The target is osmotically inducible protein OsmC from Chloroflexota.

Target sequence: MHAPADANGGTPMDYLLAGVAGCTAIDVIGILQKKRQNVVGLEVQIHGTQAETAPNVFTKAHITYIVRGENISPAAVEQAIELSETKYCSASIMFQRSGTQVTTEYRIEETAPAGAAL

Starting antibody Fv, with heavy (H:) and light (L:) chains each numbered sequentially: VH: EVQLVESGGGLVQPGGSLKLSCAASGFTISDDMMNWVRQAPGKGLEWVARIFSFNGISDTYYADSVKDRFTISRDDSKNTAYLQMNNLKTEDTAVYYCAREPFGSPVNYFYWGQGTLVTVSS VL: QTVVTQEPSLTVSPGGTVTLTCGSSTGAVTEAHDVNWVQQKPGQAPRGLIGSTSHRFSGTPARFSGSLLGGKAALTLSGVQPEDEAEYYCLLWVKLLLVFGGGTKLTVL

The two are predicted to dock like this:
Amino acid sequence: MHAPADANGGTPMDYLLAGVAGCTAIDVIGILQKKRQNVVGLEVQIHGTQAETAPNVFTKAHITYIVRGENISPAAVEQAIELSETKYCSASIMFQRSGTQVTTEYRIEETAPAGAAL
Amino acid sequence: EVQLVESGGGLVQPGGSLKLSCAASGFTISDDMMNWVRQAPGKGLEWVARIFSFNGISDTYYADSVKDRFTISRDDSKNTAYLQMNNLKTEDTAVYYCAREPFGSPVNYFYWGQGTLVTVSS
Amino acid sequence: QTVVTQEPSLTVSPGGTVTLTCGSSTGAVTEAHDVNWVQQKPGQAPRGLIGSTSHRFSGTPARFSGSLLGGKAALTLSGVQPEDEAEYYCLLWVKLLLVFGGGTKLTVL
Repeated sequence: MHAPADANGGTPMDYLLAGVAGCTAIDVIGILQKKRQNVVGLEVQIHGTQAETAPNVFTKAHITYIVRGENISPAAVEQAIELSETKYCSASIMFQRSGTQVTTEYRIEETAPAGAAL
Repeated sequence: EVQLVESGGGLVQPGGSLKLSCAASGFTISDDMMNWVRQAPGKGLEWVARIFSFNGISDTYYADSVKDRFTISRDDSKNTAYLQMNNLKTEDTAVYYCAREPFGSPVNYFYWGQGTLVTVSS
Repeated sequence: QTVVTQEPSLTVSPGGTVTLTCGSSTGAVTEAHDVNWVQQKPGQAPRGLIGSTSHRFSGTPARFSGSLLGGKAALTLSGVQPEDEAEYYCLLWVKLLLVFGGGTKLTVL
């Protein structure tokens, strides 16, 4: 039996944050696609803060969404995030119900038409 | 061409029930948000209810004035939305419009039906 | 509980310019409110004019423009025509709900 290399490079608490990020990413991209936004990429970053005393639960989580595409509507992005955080993302809602303060922000990176690299 | 045709309006006594239908054509009802909006005689527009689906789950939303008395639903096989209205009050008297909120547009755009009159009177 | 406020009535001469406003009781109106403007002529069903603050729907005359102005949504009519006499509603997306303004009756004299 071997300890996984991931146990030394990432903690179980990091995997909980990755689960939240993955859950909300699926919701946001799916909602933006249903809103017919021309999304070419979505990056979700999450930073968690744990309590200083045992059992060191998360007290805060900050989620940053980076939406890449053409003519992306800020309203569509804000609506997608709100739907994810209040209705569809079970992982984030579970964090919120446990008392973790979840905050969000986003930015939109407009892509150039056809073949532009940035 | 998008069309929305409301039906099921009529005269009903206070405390009664009524079910409105909104038959849609020119689009698939499950792709969009469907709304009911009402207008009391001589008054402005009031949003009543919305139904929306994502990941095979339908979510419903209601104005406070109708919550727990009204139920929005749809039948995707008939491309039709419904509004079940229970425990009706005289203040529910209005023309009821079905309105499509196209969820697939970069611009939120309401398509409106012609409306159906509901009268709640003794 | 959000209240959306519009001027109850406005009057404009044919060819004139008028601006209708739409304010929220909870703060500034932003792009996130996804503002729609709806026209209703007497005895008719409502008709969508503008969505997402400033985007004219197909069939909306170019004399209608939408914007954000001074913390409110604004509908500006430039070169008003007699057929523009109607009631105009704004509609906001607020916390997953929709909220209509009280409506502005525009009279063209």

All structures and binding outcomes described here are computed predictions, not measurements.

## Variant 1: H:D59V

H:D59V, in CDR-H2, is predicted to improve binding over the starting design and becomes the current lead. H:Asp59 hydrogen-bonds to target Tyr88, whereas valine rests against both Lys87 and Tyr88 (residues without a prefix are the target's). Nearby, H:Phe54 and H:Ile57 gain backbone hydrogen bonds with Tyr88 and H:Phe52 reaches Leu83, while H:Ser53 loses its backbone hydrogen bond with Lys34. A tyrosine ring and the carbon chain of a lysine offer nonpolar surface, which probably suits a small hydrophobic side chain better than a carboxylate.

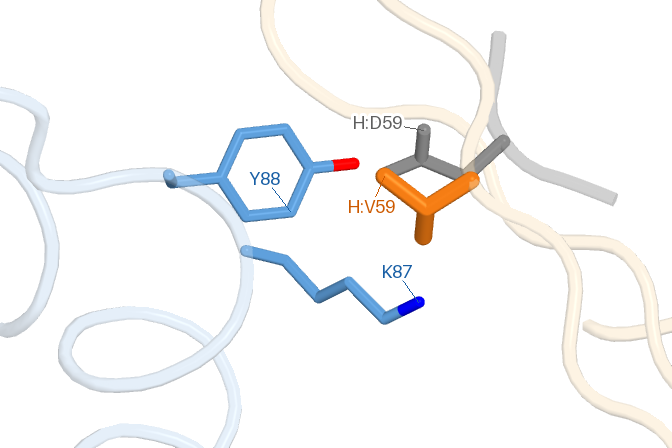
H:D59V beside target Lys87 and Tyr88, with the old side chain gray, the new one orange and target residues blue. Dashes in these pictures mark polar contacts in a single prediction; the text follows the consensus of the predictions, so the two can differ.

## Variant 2: H:M33Y

The CDR-H1 edit H:M33Y underperforms the current lead in silico and is dropped. Methionine only grazes Leu83, and tyrosine brushes Lys35, Gln79 and Leu83 without engaging any of them firmly. The rigid ring may be harder to accommodate than a flexible chain, though such light contacts do not establish the cause.

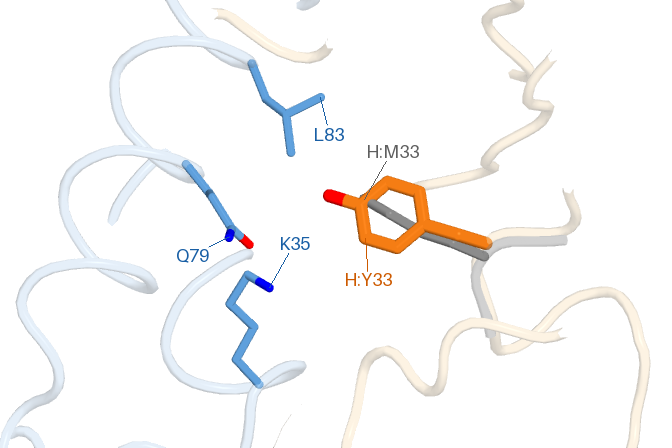
H:M33Y with target Lys35, Gln79 and Leu83.

## Variant 3: H:F103Q

In CDR-H3, H:F103Q is computed to be unfavorable, so phenylalanine stays. Its ring lies against Ile31, Lys34 and Lys35 on a target helix, while the glutamine variant cannot be placed reliably. A polar amide is presumably a poor substitute for covering an isoleucine and the hydrocarbon portions of lysines.

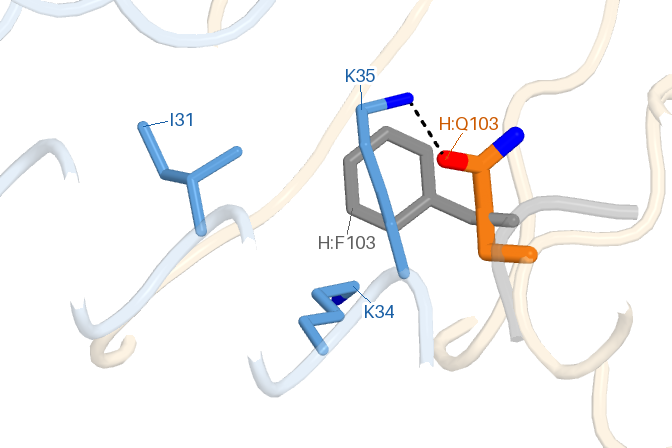
H:F103Q with target Ile31, Lys34 and Lys35.

## Variant 4: H:P106Y

With H:P106Y, also in CDR-H3, the design is less likely to bind, by the model, and the current lead stands. Proline has only glancing contact with Lys35 and Gln37, and tyrosine leaves the binding geometry uncertain. Because proline restricts the backbone, its value may lie in shaping the loop.

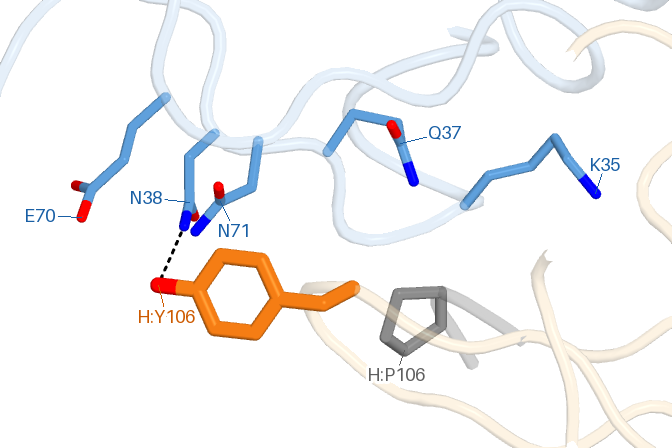
H:P106Y with target Lys35, Gln37, Asn38, Glu70 and Asn71.

## Variant 5: H:F54Q/H:V59Y

The CDR-H2 pair H:F54Q/H:V59Y is predicted to impair binding severely, and neither edit is kept. In the current lead, H:Phe54 covers Gly30, Ile31 and Tyr88 and shares a backbone hydrogen bond with Tyr88, while H:Val59 sits against Lys87 and Tyr88. The variant has no dependable arrangement on the target. Losing the ring at H:54, crowding H:59, or both could be responsible.

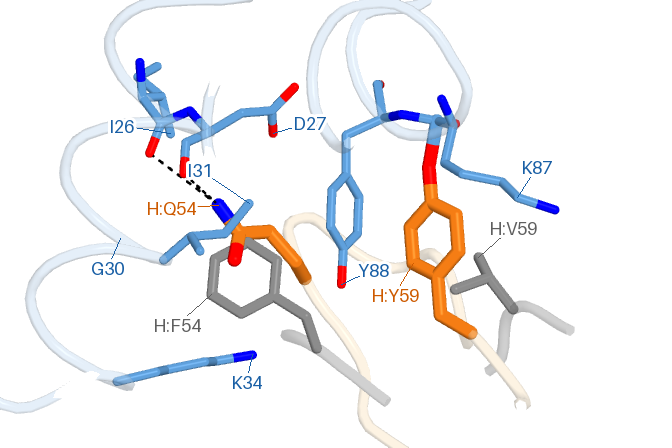
H:F54Q/H:V59Y with target Ile26, Asp27, Gly30, Ile31, Lys34, Lys87 and Tyr88.

## Variant 6: H:F52P

H:F52P, in CDR-H2, underperforms by a wide margin in silico and is set aside. H:Phe52 spans Lys34, Leu83 and Tyr88, linking the target's helices, and with proline the model finds no convincing placement. Proline removes both the aromatic ring and a backbone NH, so lost packing and a distorted loop are each plausible causes.

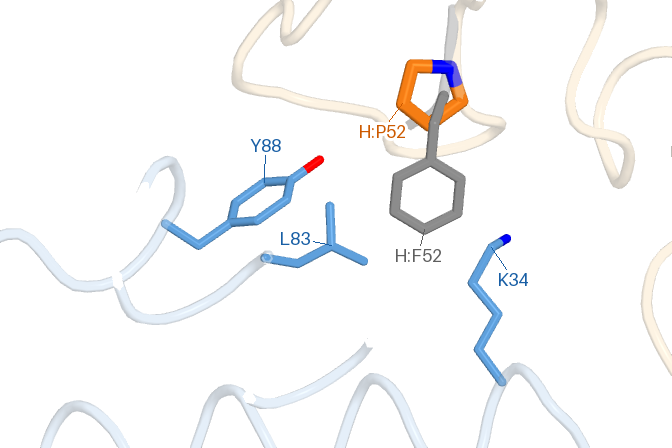
H:F52P laid onto the earlier design's pose, with target Lys34, Leu83 and Tyr88.

## Variant 7: H:N55R/H:G104A

Together, H:N55R/H:G104A are computed to be favorable, and both enter the current lead. In CDR-H2, H:Asn55 has no stable contact with the target, but arginine forms a salt bridge with Asp27, lies against Ile26 and hydrogen-bonds to the Ile26 backbone. In CDR-H3, alanine gives up the backbone hydrogen bond between H:Gly104 and Arg36, and merely skims Lys34 and Arg36. Arginine's reach and charge offer an attractive explanation, but neither edit is tested alone, so the gain belongs to the pair.

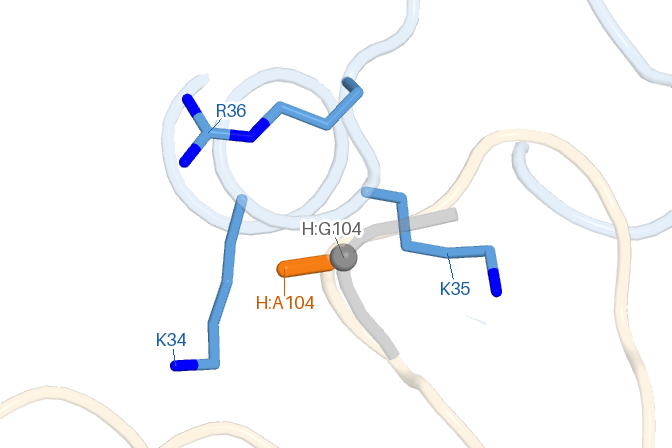
H:G104A with target Lys34, Lys35 and Arg36.

## Variant 8: H:N108S

Predicted binding is essentially unchanged by H:N108S in CDR-H3, and the edit is not carried forward. Neither asparagine nor serine engages the target consistently, which fits a neutral exchange of small polar residues. Elsewhere, L:Leu96 picks up contact with Thr86, to no evident benefit.

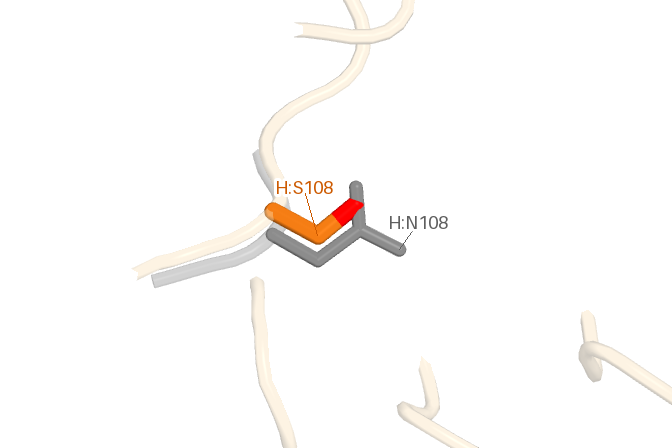
H:N108S, with no target residue close enough to be drawn.

## Variant 9: L:A32S

The CDR-L1 edit L:A32S performs about as well as the current lead in silico, so alanine remains. Alanine touches Pro74 and Glu78, while serine keeps the Glu78 contact, adds a hydrogen bond to it and loses Pro74. The trade may simply balance, since polar groups must give up bonds to water to bond with each other.

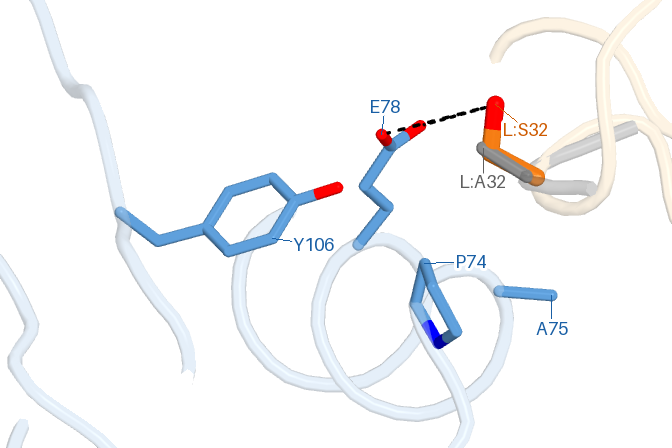
L:A32S with target Pro74, Ala75, Glu78 and Tyr106.

## Variant 10: H:F103M

H:F103M is computed to be roughly neutral and is not adopted. In the current lead, this CDR-H3 phenylalanine contacts Ile31, Lys34, Lys35 and Leu83, and methionine retains only the lysines. Meanwhile, H:Asp31 gains a backbone hydrogen bond with Lys34, H:Tyr61 meets Leu83 and H:Ala104 meets Arg36. Set beside the glutamine result, this suggests that nonpolar character matters more here than aromaticity.

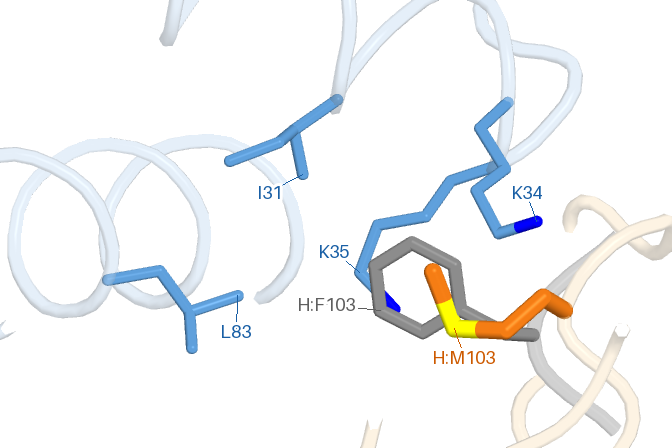
H:F103M with target Ile31, Lys34, Lys35 and Leu83.

## Variant 11: H:A104Y

H:A104Y, in CDR-H3, is predicted to impair binding, and alanine is retained. Tyrosine presses against Lys34, where alanine only skims Lys34 and Arg36. The firmer contact does not explain the decline, but a bulky ring may fit poorly in this part of the loop.

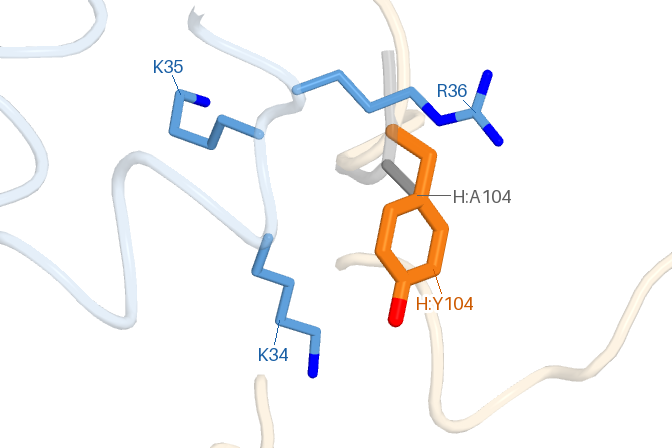
H:A104Y with target Lys34, Lys35 and Arg36.

## Variant 12: L:W93S

By the model, L:W93S in CDR-L3 makes the design more likely to bind, and this variant becomes the current lead. Tryptophan leans on Gln79, whereas serine has no lasting target contact, and the hydrogen bond from L:Asp34 to Gln79 also disappears. In exchange, L:Lys95 gains contact with Glu82, L:Leu96 with Gln79 and framework residue H:Tyr61 with Leu83. Removing the large indole may let these residues settle against the target helix.

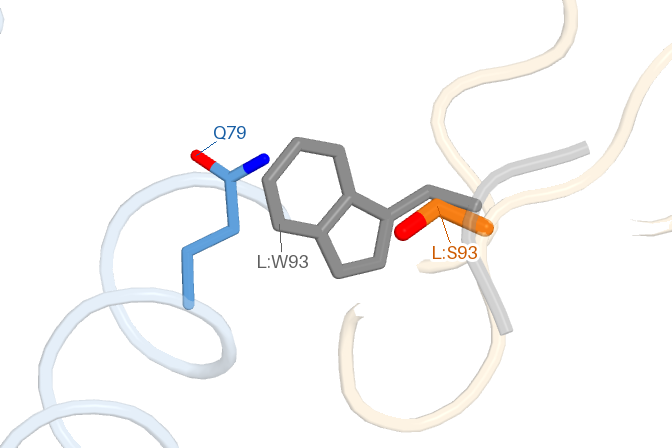
L:W93S with target Gln79.

## Variant 13: H:S58I

H:S58I, in CDR-H2, outperforms the current lead in silico and is carried forward. Neither serine nor isoleucine makes a persistent target contact. Nearby, H:Phe52 loses its packing with Lys34 and Tyr88, and H:Thr60 loses a backbone hydrogen bond with Lys87. These contacts do not account for the gain, and an effect of the branched side chain on loop shape is only a conjecture.

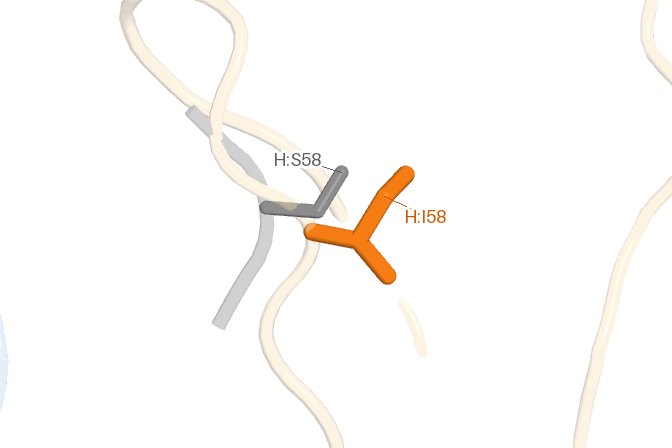
H:S58I, with no target residue near enough to be shown.

## Variant 14: H:M33Y

Applied to the updated current lead, H:M33Y is computed to be strongly unfavorable, so methionine stays in CDR-H1. Here methionine just grazes Lys35, while tyrosine hydrogen-bonds to Gln79. H:Phe52 gains contact with Lys34, H:Phe103 with Ile31 and L:Ala32 with Glu78, but H:Pro106 loses Arg36. The contacts leave so large a penalty unexplained, although tyrosine's poor showing in both backgrounds suggests that its shape does not suit this position.

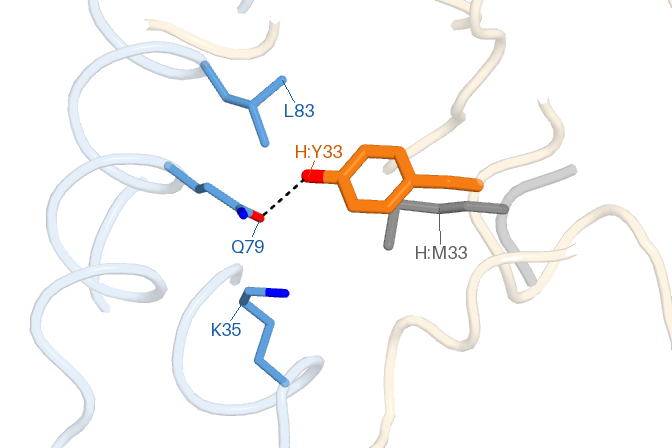
H:M33Y beside target Lys35, Gln79 and Leu83.

## Variant 15: H:I57L/L:K95R

The combination H:I57L/L:K95R is predicted to impair binding and is not kept. In CDR-H2, leucine preserves isoleucine's packing and backbone hydrogen bond with Tyr88. In CDR-L3, arginine keeps lysine's salt bridge with Glu82 but loses the packing there and the backbone hydrogen bond with Gln79, which gains a hydrogen bond with L:Ser93. The contact changes lie in the light chain, yet neither edit is isolated, so either could carry the cost.

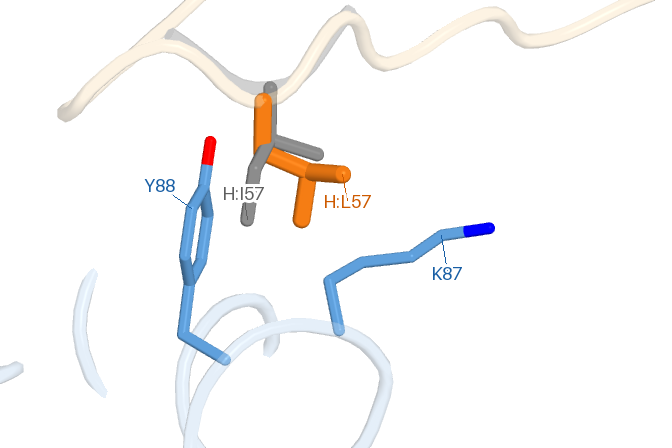
H:I57L with target Lys87 and Tyr88.

## What OsmC wants from a binder

The best design is variant 13, which carries H:N55R/H:S58I/H:D59V/H:G104A/L:W93S. It far outperforms the starting design in silico, and its interface is modelled with confidence.

Final sequence: VH: EVQLVESGGGLVQPGGSLKLSCAASGFTISDDMMNWVRQAPGKGLEWVARIFSFRGIIVTYYADSVKDRFTISRDDSKNTAYLQMNNLKTEDTAVYYCAREPFASPVNYFYWGQGTLVTVSS VL: QTVVTQEPSLTVSPGGTVTLTCGSSTGAVTEAHDVNWVQQKPGQAPRGLIGSTSHRFSGTPARFSGSLLGGKAALTLSGVQPEDEAEYYCLLSVKLLLVFGGGTKLTVL

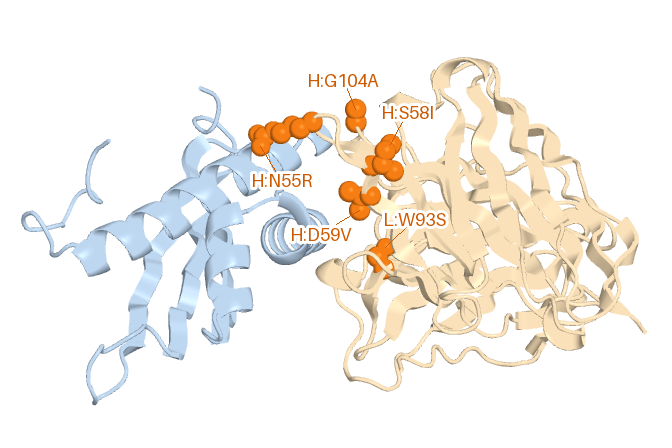
The whole final complex, with the target pale blue, the binder pale orange and side chains that differ from the start as orange spheres.

The predictions favor a largely nonpolar CDR-H2 over the target's helices: H:Phe54 on Gly30, Ile31, Lys34 and Tyr88, H:Phe52 on Leu83, H:Ile57 on Tyr88, and a compact H:Val59 on Lys87 and Tyr88. H:Tyr61 adds cover at Leu83. In CDR-H3, they favor a hydrophobic residue at H:103, either phenylalanine or methionine, against Lys34 and Lys35, and proline at H:106 beside Arg36. A positive H:Arg55 reaching Asp27 and a small H:Ala104 are favored as a pair.

In the light chain, the preferred arrangement has a small residue at L:93, with L:Lys95 pairing with Glu82 and L:Leu96 lying across Gln79, Glu82 and Leu83. CDR-L1 rests on Pro74 and Ala75, and either alanine or serine is tolerated at L:32.

The predictions disfavor tyrosine at H:33, H:104 or H:106, glutamine at H:103 and proline at H:52, as well as the combinations H:F54Q/H:V59Y and H:I57L/L:K95R. Overall, they favor well-fitted nonpolar packing with complementary charges at its edges, and extra bulk or an added hydrogen bond brings no dependable gain.